Q: The target is a C-type lysozyme inhibitor domain-containing protein from Methylobacillus: MKHVSLMLLCCLPLGACHSGSGPQARLYQCESGGVAQVAYTQDKAVLQYQENTHTLTQAISASGARYRNDALEWWSKGDEATLFTDDHGNAGDILDRCRHVPHH

The starting design is a 63-residue minibinder: SEEEEQEEELMPLLERALKHGMWDEAKDSIEKLTSYVRRKKGSPLAIRIAIHIPKVIIKYILQ

Where do they meet?

A: Binder helices 1 and 2 cover a target loop, Ile60 to Ser63, and strands carrying Arg66, Trp75, Lys77 and Phe84. All structures and outcomes here are predictions from a modelled interface, not measurements.

Q: After mutating binder leucine 13 to histidine, does binding go down?

A: Yes, predicted binding goes down. Leu13, on helix 1, rests against target Arg66, and the mutant finds no reliable pose. A polar ring probably suits this spot less than a hydrocarbon.

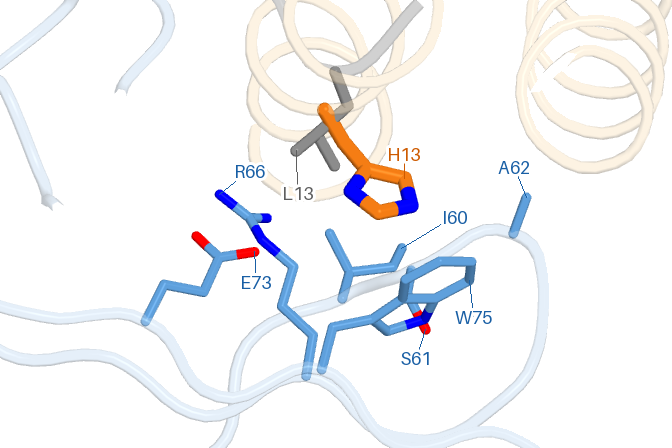
Leucine 13 (gray) to histidine (orange), with target residues including Ile60, Arg66 and Trp75 in blue. These views use one predicted model apiece and draw its polar contacts as dashes; the text counts only contacts that most of the models share.

Q: Judge leucine 13 to isoleucine, lysine 19 to arginine and serine 29 to histidine together: does binding drop?

A: No, it is predicted to climb, so this becomes the template for further mutations. Ile13 touches target Trp75 as well as Arg66. Arg19 keeps lysine's salt bridge to target Asp93 and adds hydrogen bonds to the Asn90 and Gly92 backbone. Where Ser29 grazed target Ala62, His29 bonds to its backbone and packs against Ser61, Ala62 and Trp75. Binder Glu25 loses its hydrogen bond to target Ser63. This mutant alone cannot apportion credit.

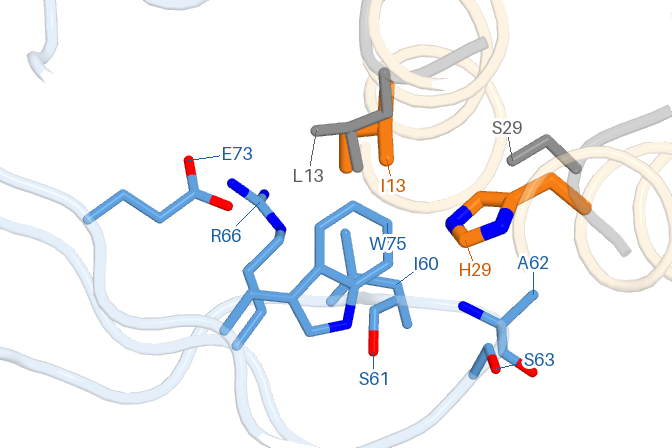
Leucine 13 to isoleucine and serine 29 to histidine, with target Ala62, Arg66 and Trp75.

Q: Is returning histidine 29 to serine likely to strengthen binding?

A: No, it is predicted to weaken it greatly, leaving no dependable pose. This isolates His29 as important, probably because its ring spans the target's Ala62 loop and Trp75 as serine cannot.

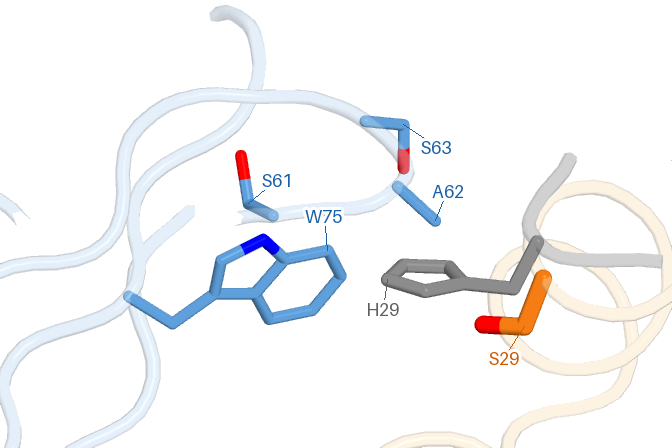
Histidine 29 to serine, with target Ala62 and Trp75.

Q: Tag methionine 22 to tryptophan: better, worse or tie?

A: Far worse, by prediction. Met22, in a binder loop, lies against target Trp75 and Phe84. The mutant cannot be placed confidently, suggesting that a bulky, rigid ring fits poorly there.

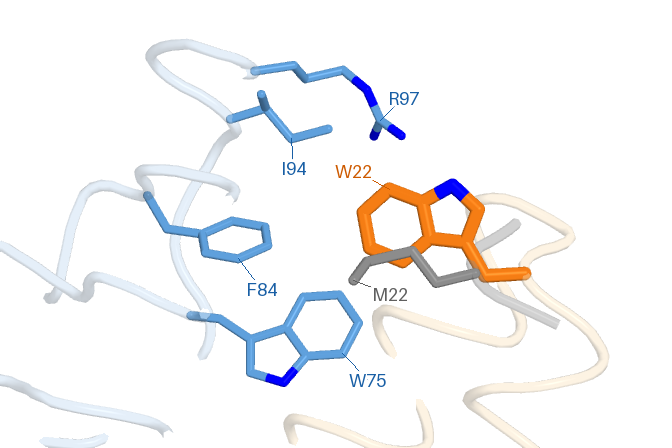
Methionine 22 to tryptophan, with target Trp75 and Phe84.

Q: True or false: arginine 16 to tyrosine with histidine 29 to glycine binds less tightly than the template.

A: True, far less tightly in the model, with no settled pose. In the template, Arg16 pairs with target Glu73 and touches Phe84, though it sits near the like-charged Arg66. Losing the binder's His29 ring could explain everything, so tyrosine's effect is unclear.

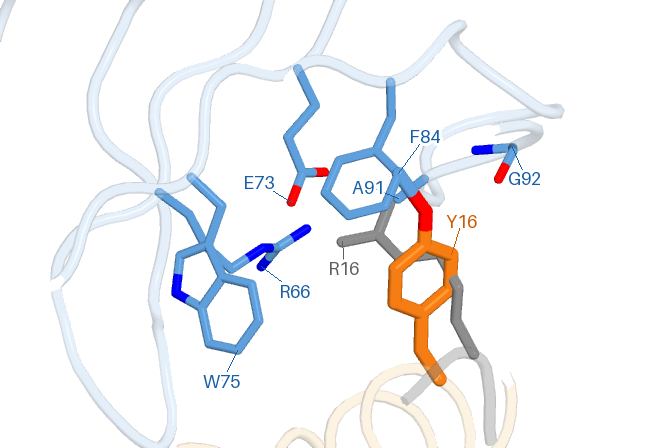
Arginine 16 to tyrosine, with target Arg66, Glu73 and Phe84.

Q: Classify glutamate 9 to leucine with leucine 10 to arginine: enhancing, neutral or detrimental?

A: Strongly detrimental to predicted affinity, and the pose is uncertain. Both original residues touch target Ile60, and Glu9 forms a salt bridge with target Arg66. Removing an acid while adding a positive charge near that arginine may be the trouble.

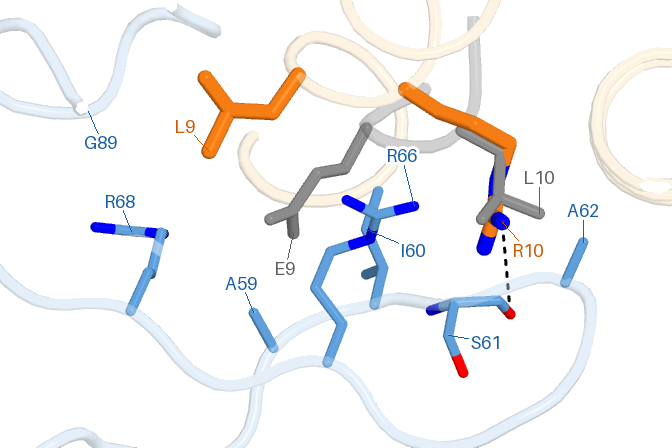
Glutamate 9 to leucine and leucine 10 to arginine, with target Ile60 and Arg66.

Q: After aspartate 28 to asparagine, does binding go down?

A: Yes, computed binding falls. On helix 2, Asp28 hydrogen-bonds to target Ser63 and pairs with Lys77. Asn28 still touches target Ser63 but makes neither bond. With shapes so alike, charge seems to matter.

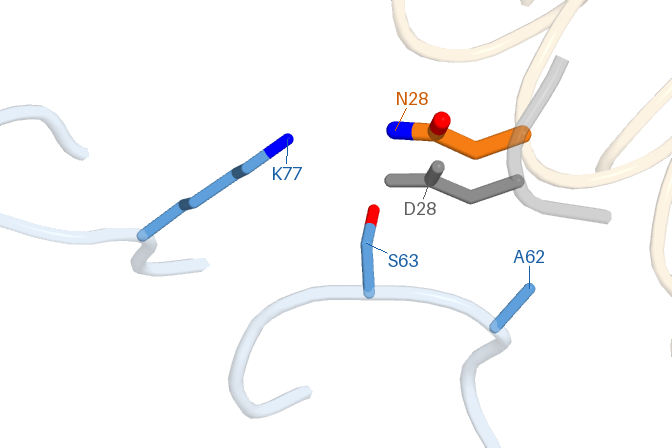
Aspartate 28 to asparagine, with target Ser63 and Lys77.

Q: Judge leucine 10 to isoleucine, histidine 20 to asparagine and aspartate 28 to phenylalanine: does binding drop?

A: Yes, it is predicted to drop steeply, with no trustworthy pose. Leu10 touches target Ile60 and Ser61, while His20 meets target Ile94 and bonds to the Gly92 backbone. Those contacts are put at risk as the Asp28 salt bridge goes, so blame cannot be assigned.

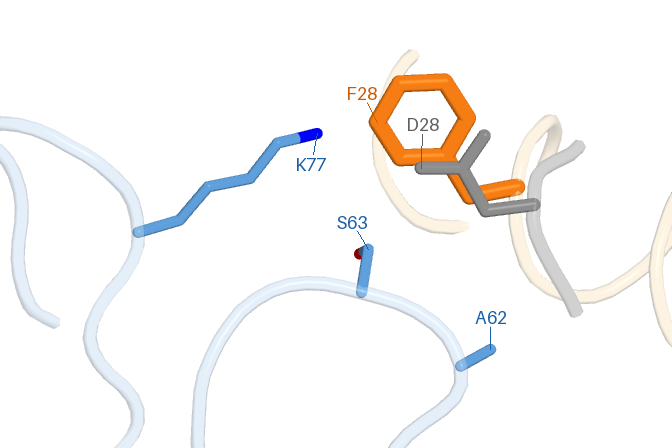
Aspartate 28 to phenylalanine, with target Ala62, Ser63 and Lys77.

Q: Is glutamate 9 to alanine with histidine 29 to glutamate likely to strengthen binding?

A: No, expect much weaker binding. The mutant docks unconvincingly, plausibly because it lacks both the acid facing target Arg66 and the ring against target Trp75.

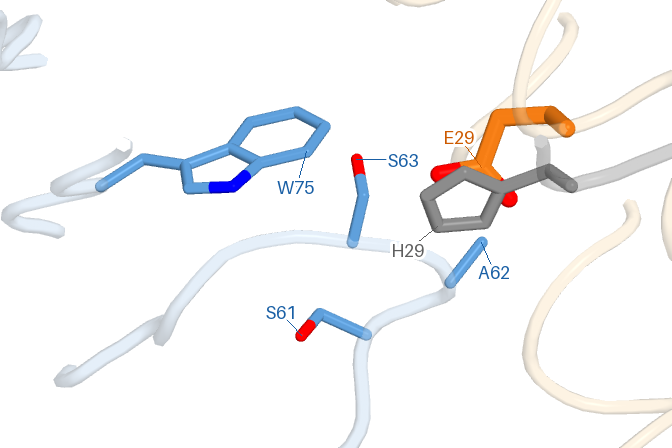
Histidine 29 to glutamate, with target Ala62 and Trp75.

Q: Better, worse or tie for arginine 19 to glycine?

A: Worse, as modelled. Arg19 reaches target Asn90, Gly92 and Asp93, whereas Gly19 makes no lasting contact. Glycine may also loosen helix 1.

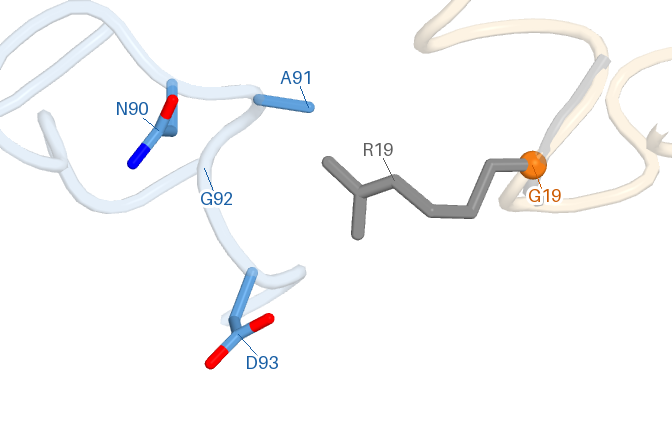
Arginine 19 to glycine, with target Asn90, Gly92 and Asp93.

Q: True or false: the glutamate 9 to tryptophan mutant binds less tightly than the template.

A: True, predicted binding is far weaker and the pose unresolved. Tryptophan cannot replace the salt bridge to target Arg66 and may crowd target Ile60.

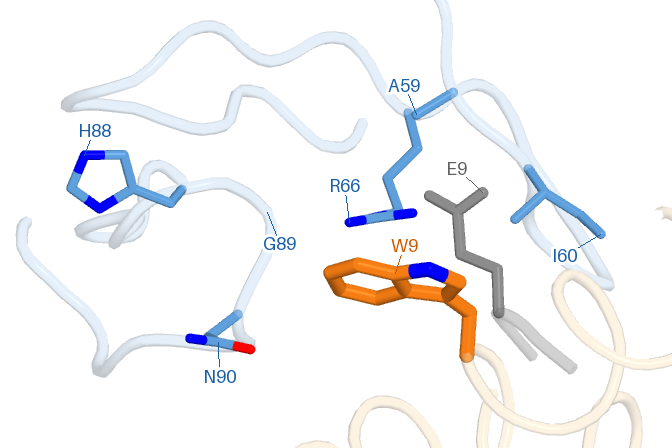
Glutamate 9 to tryptophan, with target Ile60 and Arg66.

Q: Is the combination of glutamine 6 to methionine, arginine 16 to valine and arginine 19 to tyrosine enhancing, neutral or detrimental?

A: Very detrimental in the prediction, which offers no firm pose. Gln6 leans on target Ile60, and the two arginines pair with target Glu73 and Asp93. Both salt bridges are forfeited and valine suits helices poorly, but these possible causes are entangled.

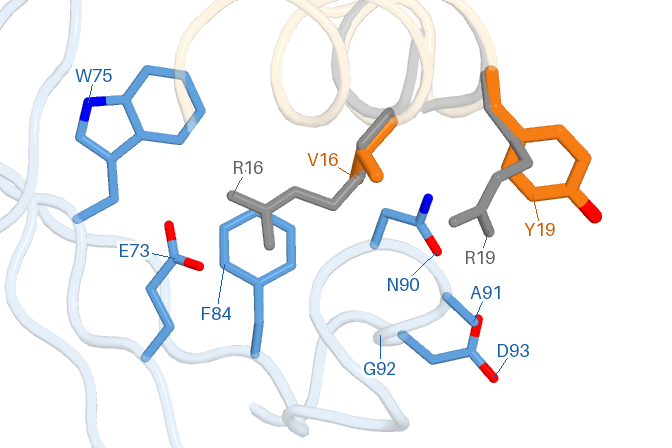
Arginine 16 to valine and arginine 19 to tyrosine, laid onto the template's pose, with target Glu73 and Asp93.

Q: After arginine 16 to alanine, does binding go down?

A: No, predicted binding goes up instead, making this the template. Ala16 gives up target Glu73 and Phe84 and only brushes Ala91. However, Leu10 gains target Ala62, Ile13 gains target Ile60, and an Arg19 backbone contact shifts from target Gly92 to Ala91. Less repulsion from target Arg66, with a small, helix-friendly side chain, may let the helix settle. Tyrosine and valine also remove the charge, but are larger and come with other mutations.

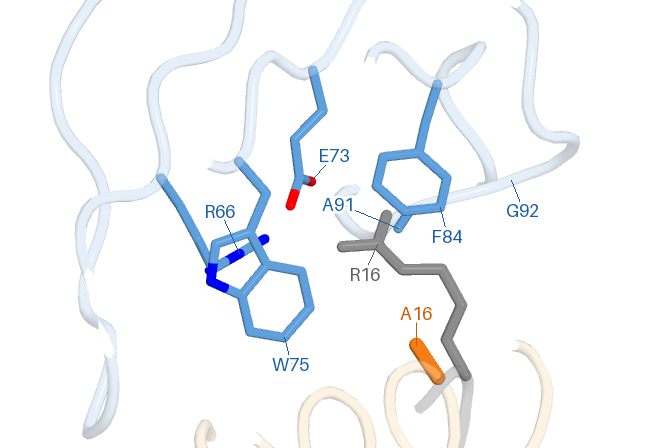
Arginine 16 to alanine, with target Arg66, Glu73 and Ala91.

Q: Judge glutamine 6 to histidine, aspartate 24 to asparagine and glutamate 25 to serine: does binding drop?

A: Yes, modelled binding drops sharply, and placement is uncertain. Gln6 touches target Ile60, Asp24 skims target Ser63 and Lys77, and Glu25 lies against target Ser63, Trp75 and Lys77. Removing two acids near that lysine may contribute.

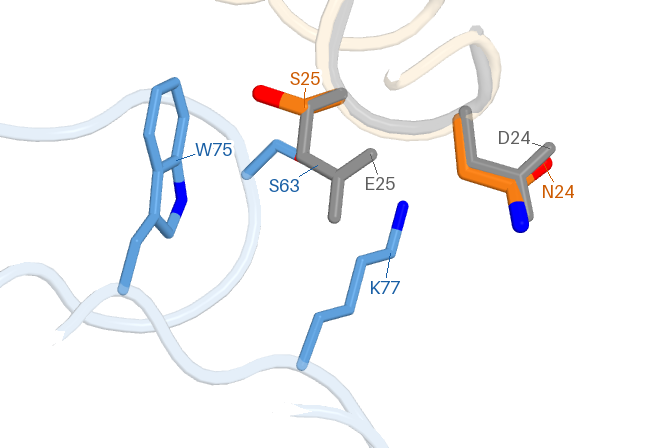
Aspartate 24 to asparagine and glutamate 25 to serine, laid onto the template's pose, with target Trp75 and Lys77.

Q: Is lysine 59 to isoleucine likely to strengthen binding?

A: No, it is predicted to weaken it severely, with no clear pose. Lys59, on binder helix 3, has no consistent target contact, so the contacts don't explain this.

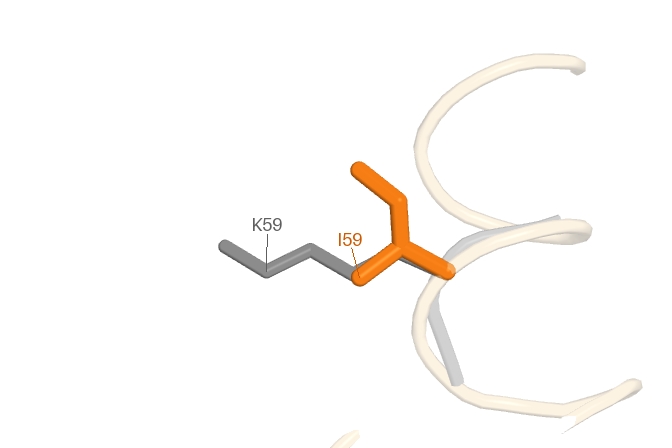
Lysine 59 to isoleucine, laid onto the template's pose, with no target residue close enough to draw.

Q: Tag glutamate 25 to leucine: better, worse or tie?

A: Much worse in the model, which cannot place it reliably. Glu25 nestles among target Ser63, Trp75 and Lys77, a partly polar, positive patch that probably prefers an acid to a hydrocarbon.

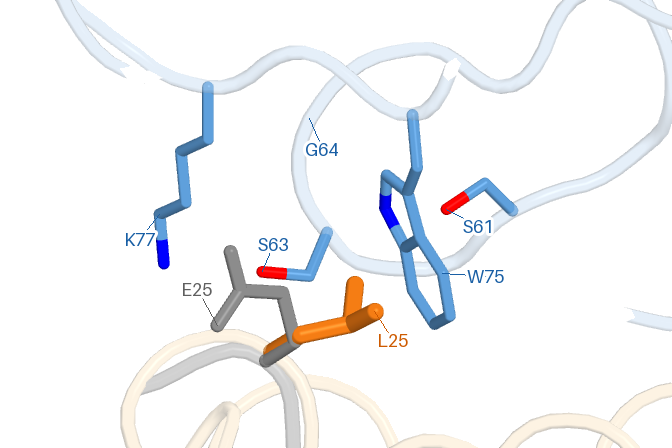
Glutamate 25 to leucine, laid onto the template's pose, with target Ser63, Trp75 and Lys77.

Q: True or false: the aspartate 28 to histidine mutant binds less tightly than the template.

A: True, far less by prediction, with no secure pose. Like asparagine and phenylalanine, histidine offers target Lys77 no negative charge, and its ring may also crowd target Ser63.

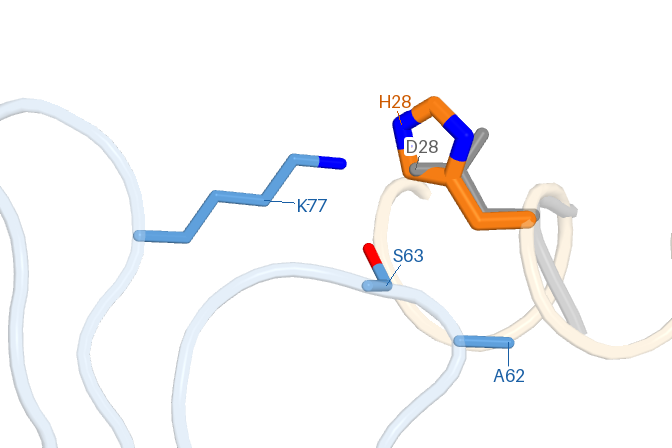
Aspartate 28 to histidine, laid onto the template's pose, with target Ser63 and Lys77.

Q: Classify lysine 32 to valine with lysine 41 to proline: enhancing, neutral or detrimental?

A: Enhancing for computed affinity, and both join the template. Val32 touches target Ala62 as lysine did, while binder loop position 41 has no steady contact before or after. Valine may better suit that nonpolar neighbour, or proline may stiffen the loop; the contacts don't decide it.

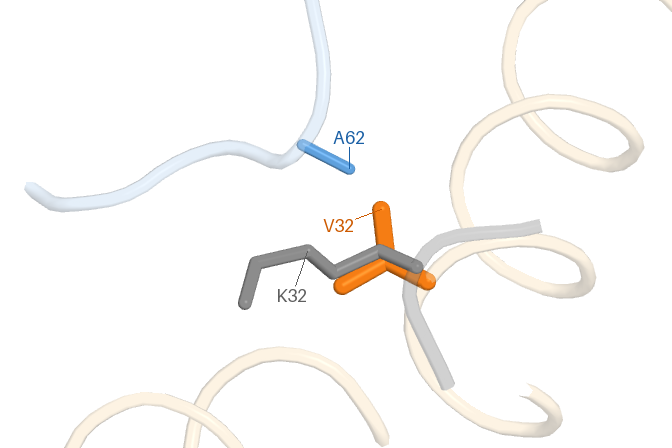
Lysine 32 to valine, with target Ala62.

Q: After isoleucine 61 to valine, does binding go down?

A: No, it is predicted to go up, and the mutation is kept. Neither side chain, on binder helix 3, makes lasting contact with the target, so the gain is unexplained.

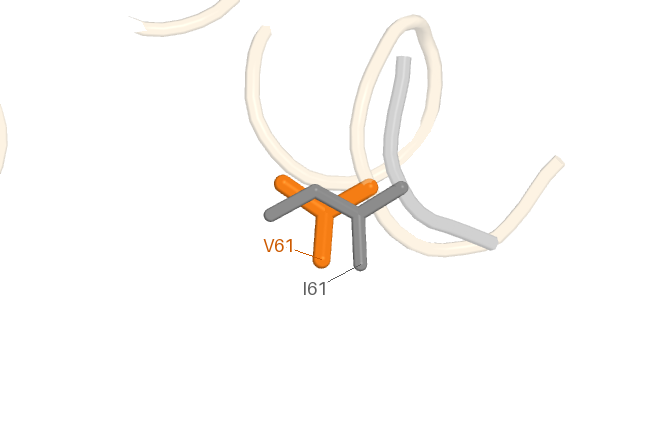
Isoleucine 61 to valine, with no target residue close enough to draw.

Q: Which design is best overall?

A: The one carrying Ile13, Ala16, Arg19, His29, Val32, Pro41 and Val61: SEEEEQEEELMPILEAALRHGMWDEAKDHIEVLTSYVRRKPGSPLAIRIAIHIPKVIIKYVLQ

It is predicted to bind far better than the start, with a confidently modelled interface.

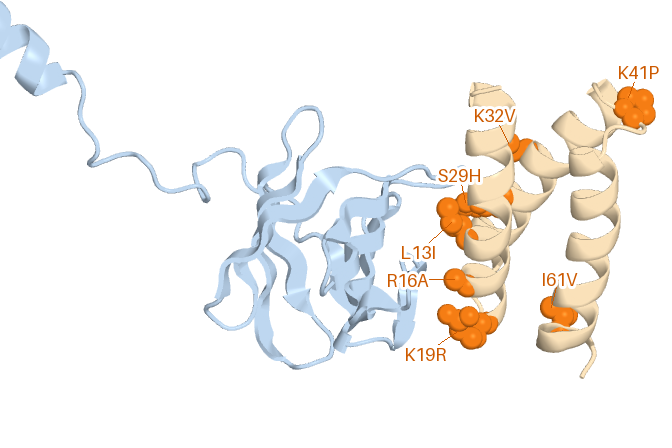
The final complex, target pale blue and binder pale orange, with side chains that differ from the start as orange spheres.

Q: What does this target want from a binder?

A: The predictions favor nonpolar packing: Leu10 and Ile13 against target Ile60, and flexible Met22 against target Trp75 and Phe84. They favor histidines that both pack and bond to backbone, His29 at target Ala62 and His20 at target Gly92. Near target Lys77, they prefer the acids Glu25 and Asp28.

On helix 1, they favor small Ala16, long Arg19 reaching the target backbone, and Glu9 beside target Ile60, although the last two no longer form salt bridges in the final model. They argue against tryptophan at binder positions 9 and 22, histidine at 13, glycine at 19, shrinking His29, and neutralizing 25 or 28. As binder positions 59 and 61 suggest, residues outside the interface can matter too.